Engineer: The target is small ribosomal subunit protein bS16 from Halanaerobiales: MAVKIRLKRMGSKRNASYRLIVSDSRRAPQGYFVEELGYYDPTTEPETYQVDEEKALKWLNNGAKPSDTVKTLLKKAGVMAKYHGNK

The starting binder is a nanobody: QVQLVESGGGSVQAGGSLRLSCAASGSISSIFLMAWFRQAPGKGREGVAVIGGATLYADAVKGRFTISQDNAKNTLYLQMNSLKPEDTAMYYCAAQERGRTLVISAKEEFYDYWGQGTQVTVSS

Here is the predicted structure of the unmutated complex.
């Protein structure tokens, strides 16, 4: 299973922000991603997260694997609870 | 069409505790997040704590403040312990309407409804 949900760093080292993306390593050699699900800004205090709930649930239900960091963000947004509550 | 009314502010000495309450009424089923903000004299309004699928706290209050809610009473709380003079501010309750994109943030621009505020004064 090669479909993953991960953070992709944008901007410079000192002004980084992140896009939540869906990638498929079987089809996406470099820089390619299937869909953007959201945005993470660690420079705010507290940090800011944005997640498209419908898109995130769609990919989770299709078997996409979130990274540990993405899973944490999705838990904070309530998406993981909704995904698991549908059983 | 959400109304928020804060209460529980007052004056305390440093090291003391206060519990703020925020009563929510109206179309509250549409709310995704609730939060406490504060504004000290001469400063911008800053996020203190956010509650939704999880809780977030500003570094300045971690370990001292606890955000919670009682859904049966439609009430948001902020338990403030070990208060310091720099905690002196007007404290506001705020709520964010649920949208297609879920935004978890303590930036005031993402909040749709606001209470009138309750003053907290911490003397040394």
């Amino acid at each position: 299973m090669a479909v993953k949900i991960r953070l992709k760093r944008m901007g410079s080292k000192r002004n980084a922000s992140y896009r939540l993306i869906v990638s498929d390593s079987r089809r996406a050699p470099q820089g390619y991603f299937v869909e953007e699900l959201g945005y993470y800004d660690p420079t705010t205090e507290p940090e800011t997260y944005q997640v498209d709930e419908e898109k995130a649930l769609k990919w989770l239900n299709n078997g996409a694997k979130p990274s540990d960091t993405v899973k944490t963000l999705l838990k904070k947004a309530g998406v993981m609870a909704k995904y698991h509550g549908n059983k | 069409q959400v109304q928020l009314v804060e209460s529980g502010g007052g004056s305390v000495q440093a090291g003391g505790s206060l519990r703020l309450s925020c009563a929510a009424s109206g179309s509250i089923s549409s709310i995704f997040l609730m939060a406490w903000f504060r504004q000290a004299p001469g400063k911008g309004r800053e996020g203190v704590a956010v509650i939704g699928g999880a809780t977030l706290y500003a570094d300045a209050v971690k370990g001292r403040f606890t955000i919670s809610q009682d859904n049966a009473k439609n009430t948001l709380y902020l338990q403030m312990n070990s208060l310091k003079p720099e905690d002196t501010a007007m404290y506001y309750c705020a709520a964010q309407e649920r949208g297609r994109t879920l935004v978890i943030s303590a930036k005031e621009e993402f909040y749709d409804y606001w209470g009138q505020g309750t003053q907290v004064t911490v003397s040394s």

How does it sit?

Analyst: All structures and outcomes here are computed, with no experiment behind them. Numbering runs sequentially along each chain, not by an antibody scheme.

CDR3 lies along a target strand, with binder L102 and I104 making backbone hydrogen bonds to target V51 and Y49. Binder R98 and R100 form salt bridges with target E53 and E54. CDR2 rests against the target's loop residues E45 and P46 and its helical K76. Each design modifies the best so far, the template.

Engineer: What does D59N do?

Analyst: Predicted affinity increases, and this becomes the template. The CDR2 aspartate puts a negative charge beside target E45. Asparagine keeps the packing and backbone hydrogen bond there and adds another hydrogen bond, probably turning repulsion into attraction.

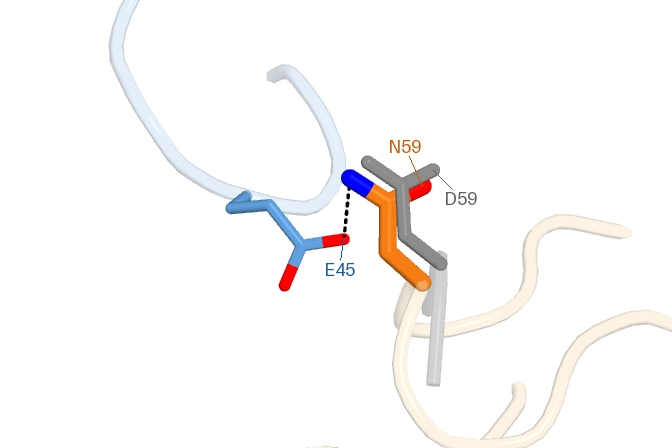
D59N beside target E45, with the old side chain gray, the new one orange and the target blue. Here and below, any dashes link polar atoms that lie close in one sampled model; the description keeps to bonds found in a majority of the models.

Engineer: And Y57L+N59D+L102V?

Analyst: It is predicted to bind far worse. The CDR2 aspartate returns, and smaller residues replace Y57, which skims target E45 and P46, and L102, which leans on target E53. No reliable placement emerges, so the blame cannot be divided.

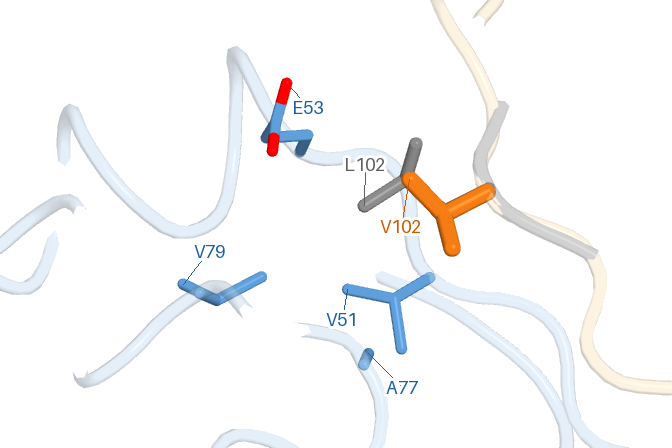
L102V with target V51, E53, A77 and V79.

Engineer: What about L56R?

Analyst: Predicted affinity is lower, so leucine stays. Both side chains rest on target P46, and the contacts do not explain the loss. Leucine may simply suit that nonpolar ring better.

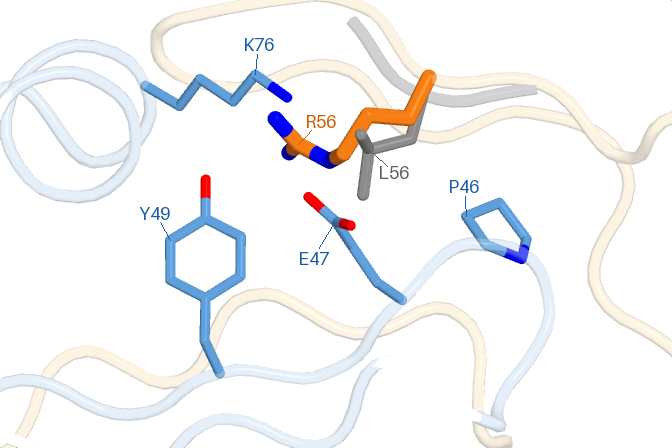
L56R with target P46, E47, Y49 and K76.

Engineer: How does G53A+A58T fare?

Analyst: Predicted affinity is higher, and both CDR2 changes enter the template. Glycine grazes target K75 and K76, and alanine extends that light contact to A77 and G78. Binder position 58 only brushes target E45 and P46 either way. The added methyl at 53 may improve the fit, but neither change is isolated.

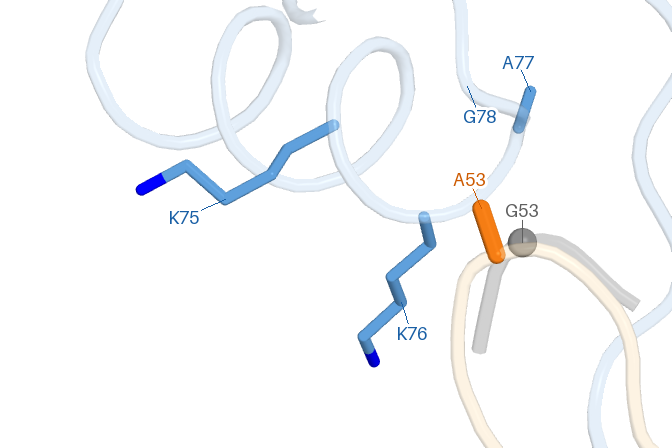
G53A with target K75, K76, A77 and G78.

Engineer: What happens with I104Y?

Analyst: Predicted affinity decreases sharply. Tyrosine keeps the backbone bond to target Y49 and the packing against Y49 and A77, and even adds a hydrogen bond to the target's K76 backbone. Those contacts do not explain the drop, though the ring may be too bulky between strand and helix.

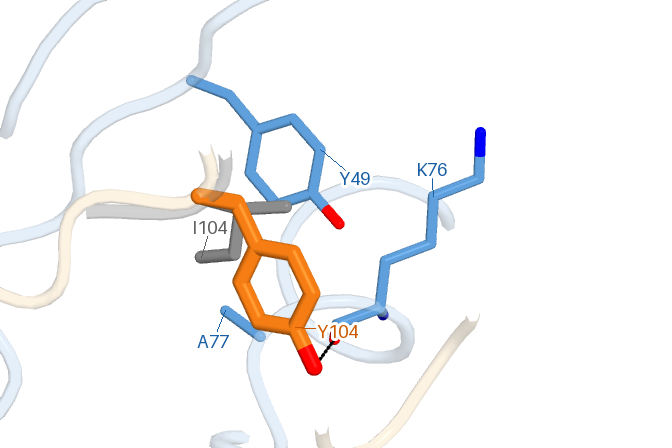
I104Y with target Y49, K76 and A77.

Engineer: And Y57S?

Analyst: This design is predicted to bind worse. Either residue makes only glancing contact with target E45 and P46, but binder N59 loses a hydrogen bond to E45. The tyrosine may help hold CDR2 in position.

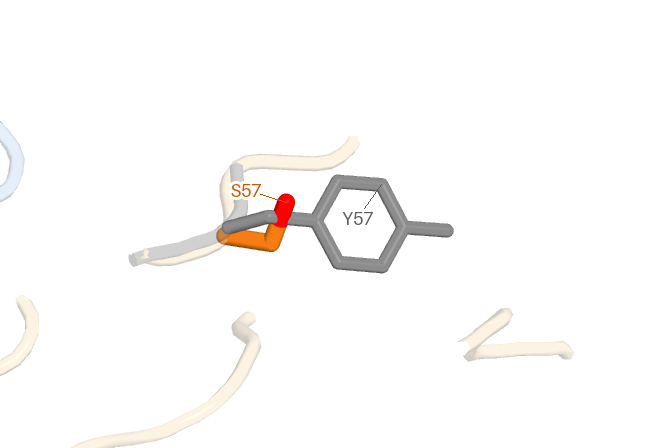
Y57S, with no target residue close enough to be drawn.

Engineer: What comes of A53P+L102A+F110I?

Analyst: Predicted affinity is much lower. Proline settles against target A77 and G78. Alanine keeps the backbone bond to target V51 but loses leucine's packing on E53, and binder position 110 loses its faint touch on target T48. Lost CDR3 packing is plausible as a cause, but so is a distorted CDR2.

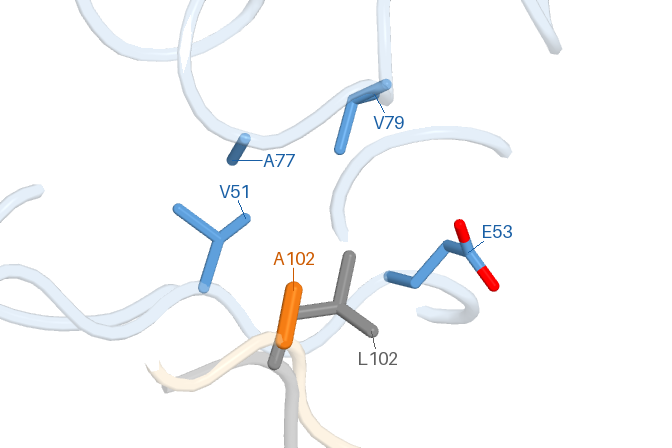
L102A with target V51, E53, A77 and V79.

Engineer: How about T101P?

Analyst: Predicted affinity is about the same, so the template stands. Both residues lie against target Q50, suggesting the hydroxyl is dispensable. Binder R100 gains contact with target E54 and binder R98 no longer sits near target K82, without net benefit.

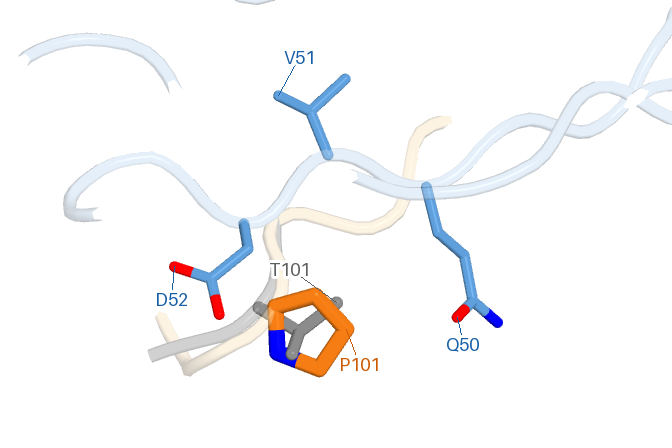
T101P with target Q50, V51 and D52.

Engineer: And R100P+T101V+I104V?

Analyst: It is predicted to bind better and becomes the template. Beforehand, binder R100 pairs with target D52 but sits near the positive K55. Proline gives up both for a backbone hydrogen bond with target E53, necessarily through its own carbonyl. The valines preserve the contacts with target Q50, Y49 and A77. Longer backbone pairing may help, although the credit belongs to the changes together.

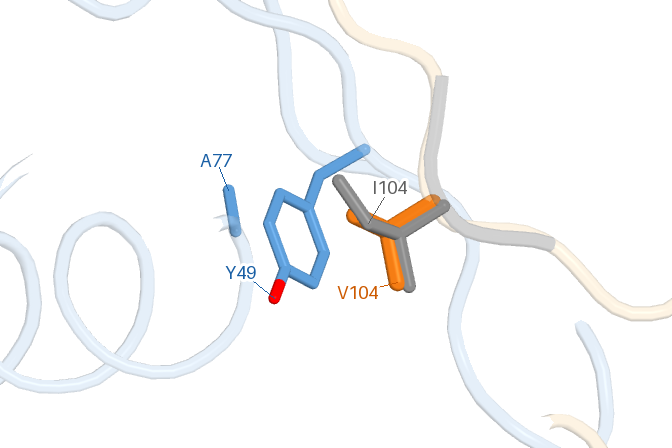
I104V with target Y49 and A77.

Engineer: What does R98P do?

Analyst: Predicted affinity decreases. The CDR3 arginine forms a salt bridge with target E53, whereas proline makes no lasting contact. That bridge seems worth having despite the nearby positive charge of target K82.

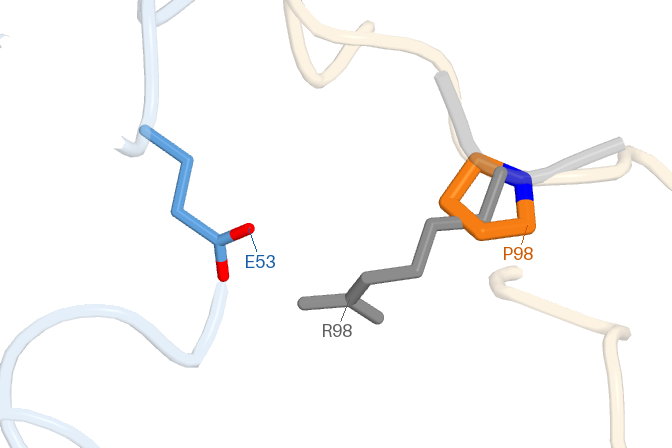
R98P with target E53.

Engineer: What about T58N+V103N+V104I?

Analyst: Predicted affinity is far lower, and the binding arrangement becomes uncertain. In the template, T58 hardly reaches the target, while V103 rests on target Q50. Earlier templates accommodate I104, which makes the polar residue at 103 a suspect, though an unproven one.

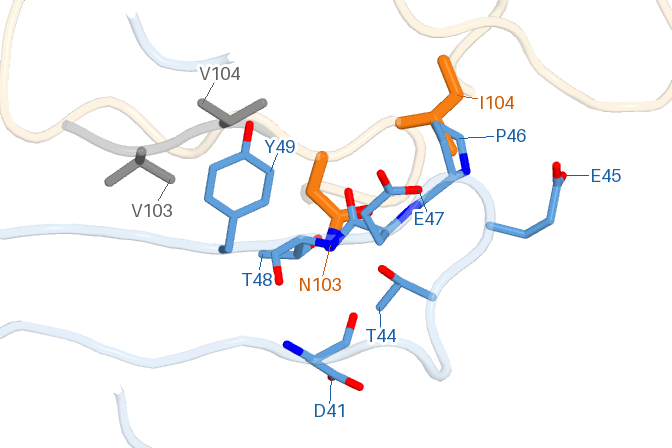
V103N+V104I laid onto the template's pose, with target D41, T44, E45, P46, E47, T48 and Y49.

Engineer: How does A53M+L56V+R98Y fare?

Analyst: It is predicted to bind much worse. Methionine reaches target K76 and G78, and valine still meets target P46, but tyrosine loses the salt bridge to target E53. That echoes R98P, although the CDR2 changes may also contribute.

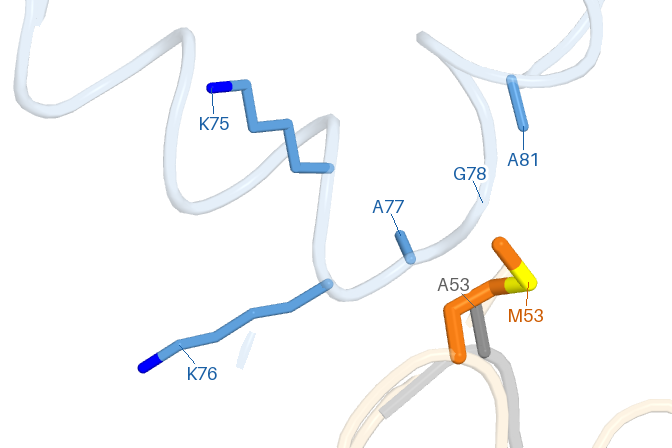
A53M with target K75, K76, A77, G78 and A81.

Engineer: And V104P?

Analyst: Predicted affinity decreases steeply, leaving no dependable pose. Valine pairs with the backbone of target Y49 and nestles against Y49 and A77. Proline lacks an amide hydrogen and restricts the backbone, so it probably breaks the pairing here.

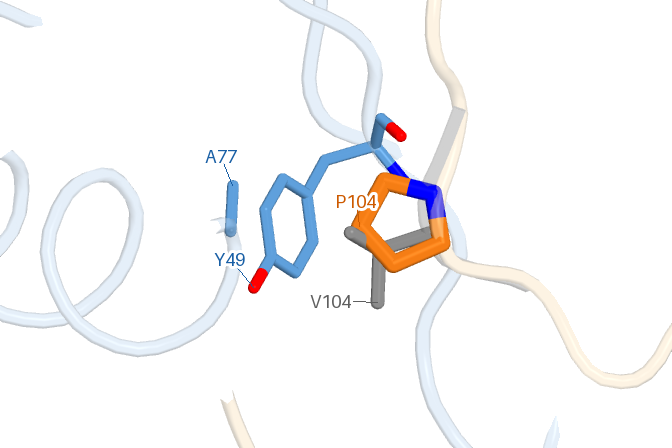
V104P laid onto the template's pose, with target Y49 and A77.

Engineer: What happens with F32Y?

Analyst: Predicted affinity is essentially unchanged, and the template keeps phenylalanine. This CDR1 position trades packing against target A77 for a hydrogen bond to its backbone, apparently an even exchange.

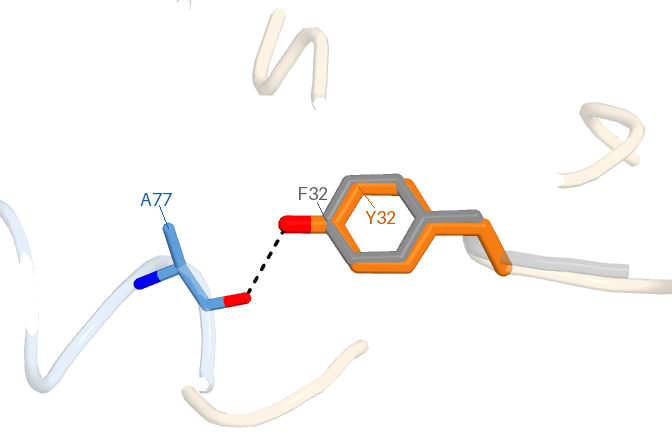
F32Y with target A77.

Engineer: How about Y57K+S105D?

Analyst: This one is predicted to bind far worse. Lysine loses tyrosine's light contacts, and aspartate still touches target T48 but without serine's hydrogen bond. The binder shifts: its A54 and L56 come off target K76 and P46, and its N59 loses the backbone bond to target E45. Either change could be responsible.

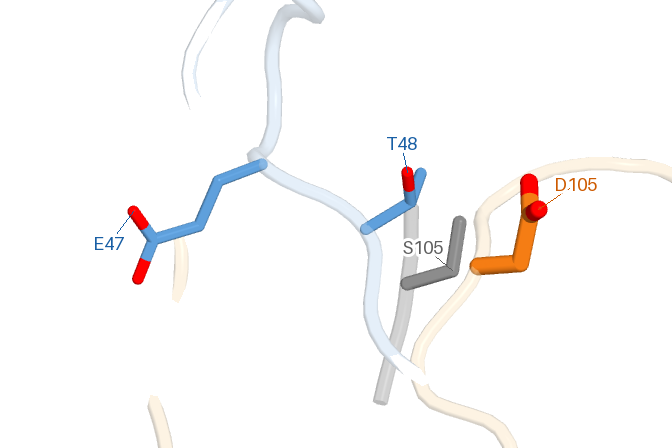
S105D with target E47 and T48.

Engineer: What comes of A53L+L102K+V104T?

Analyst: Predicted affinity is much lower. Leucine meets target A77, but threonine loses that contact while holding target Y49. Lysine loses the backbone bond to target V51 and the packing on V51 and E53. Binder F32's packing and R98's salt bridge also go, and new contacts from binder T58 and K107 to target E45 and T44 do not compensate. Added polarity may loosen CDR3, but no change is isolated.

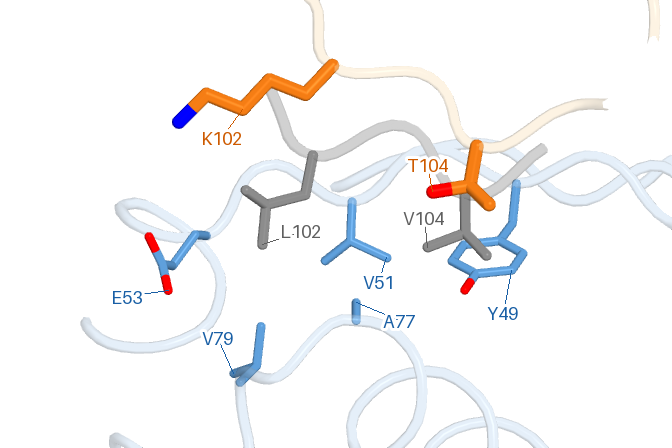
V104T+L102K with target Y49, V51, E53, A77 and V79.

Engineer: And P100G?

Analyst: Predicted affinity holds roughly level, so proline stays. Glycine makes the same backbone bond with target E53, suggesting that the main chain matters more here than the ring.

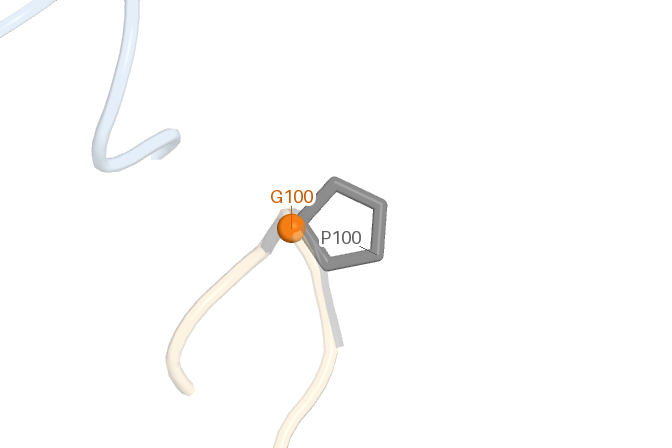
P100G, with no target residue close enough to be drawn.

Engineer: What does V103S do?

Analyst: Predicted affinity decreases greatly, and the binder cannot be placed with confidence. Valine lies against target Q50, between the binder residues that pair with target V51 and Y49. Serine offers less packing surface and favors strands less, and either could undermine that pairing.

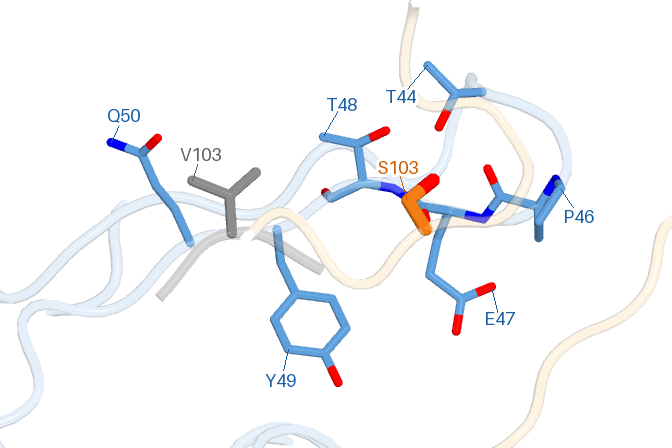
V103S laid onto the template's pose, with target T44, P46, E47, T48, Y49 and Q50.

Engineer: Which design is best overall?

Analyst: The one carrying G53A+A58T+D59N+R100P+T101V+I104V, which has a confidently modelled interface and is predicted to bind far better than the start: QVQLVESGGGSVQAGGSLRLSCAASGSISSIFLMAWFRQAPGKGREGVAVIGAATLYTNAVKGRFTISQDNAKNTLYLQMNSLKPEDTAMYYCAAQERGPVLVVSAKEEFYDYWGQGTQVTVSS

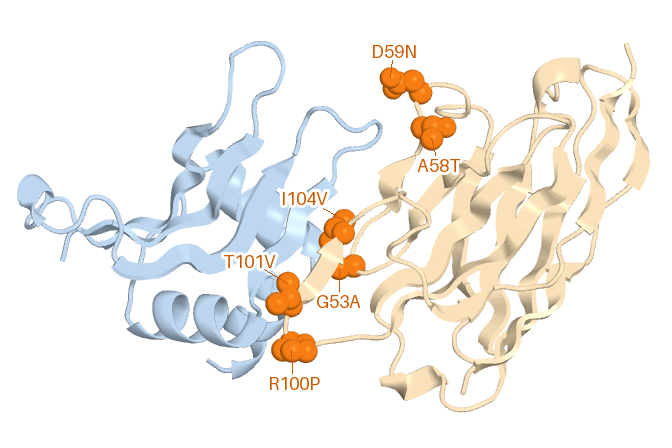
The final complex, with the target pale blue, the binder pale orange and side chains that differ from the start as orange spheres.

Engineer: What does this target want from a binder?

Analyst: The predictions favor a CDR3 whose backbone at 100, 102 and 104 pairs with target E53, V51 and Y49. Aliphatic side chains suit this stretch: leucine at 102, valine at 103, and valine or isoleucine at 104. Positions 100 and 101 are more tolerant. On either side, the favored binder keeps R98 for target E53 and S105 for target T48.

In CDR2, the predictions favor neutral N59 beside target E45, leucine at 56 against target P46, and tyrosine at 57, with binder A53 and T58 supported only as a pair. They disfavor a negative charge at 59, arginine at 56, proline at 98, serine at 57 or 103, and tyrosine or proline at 104.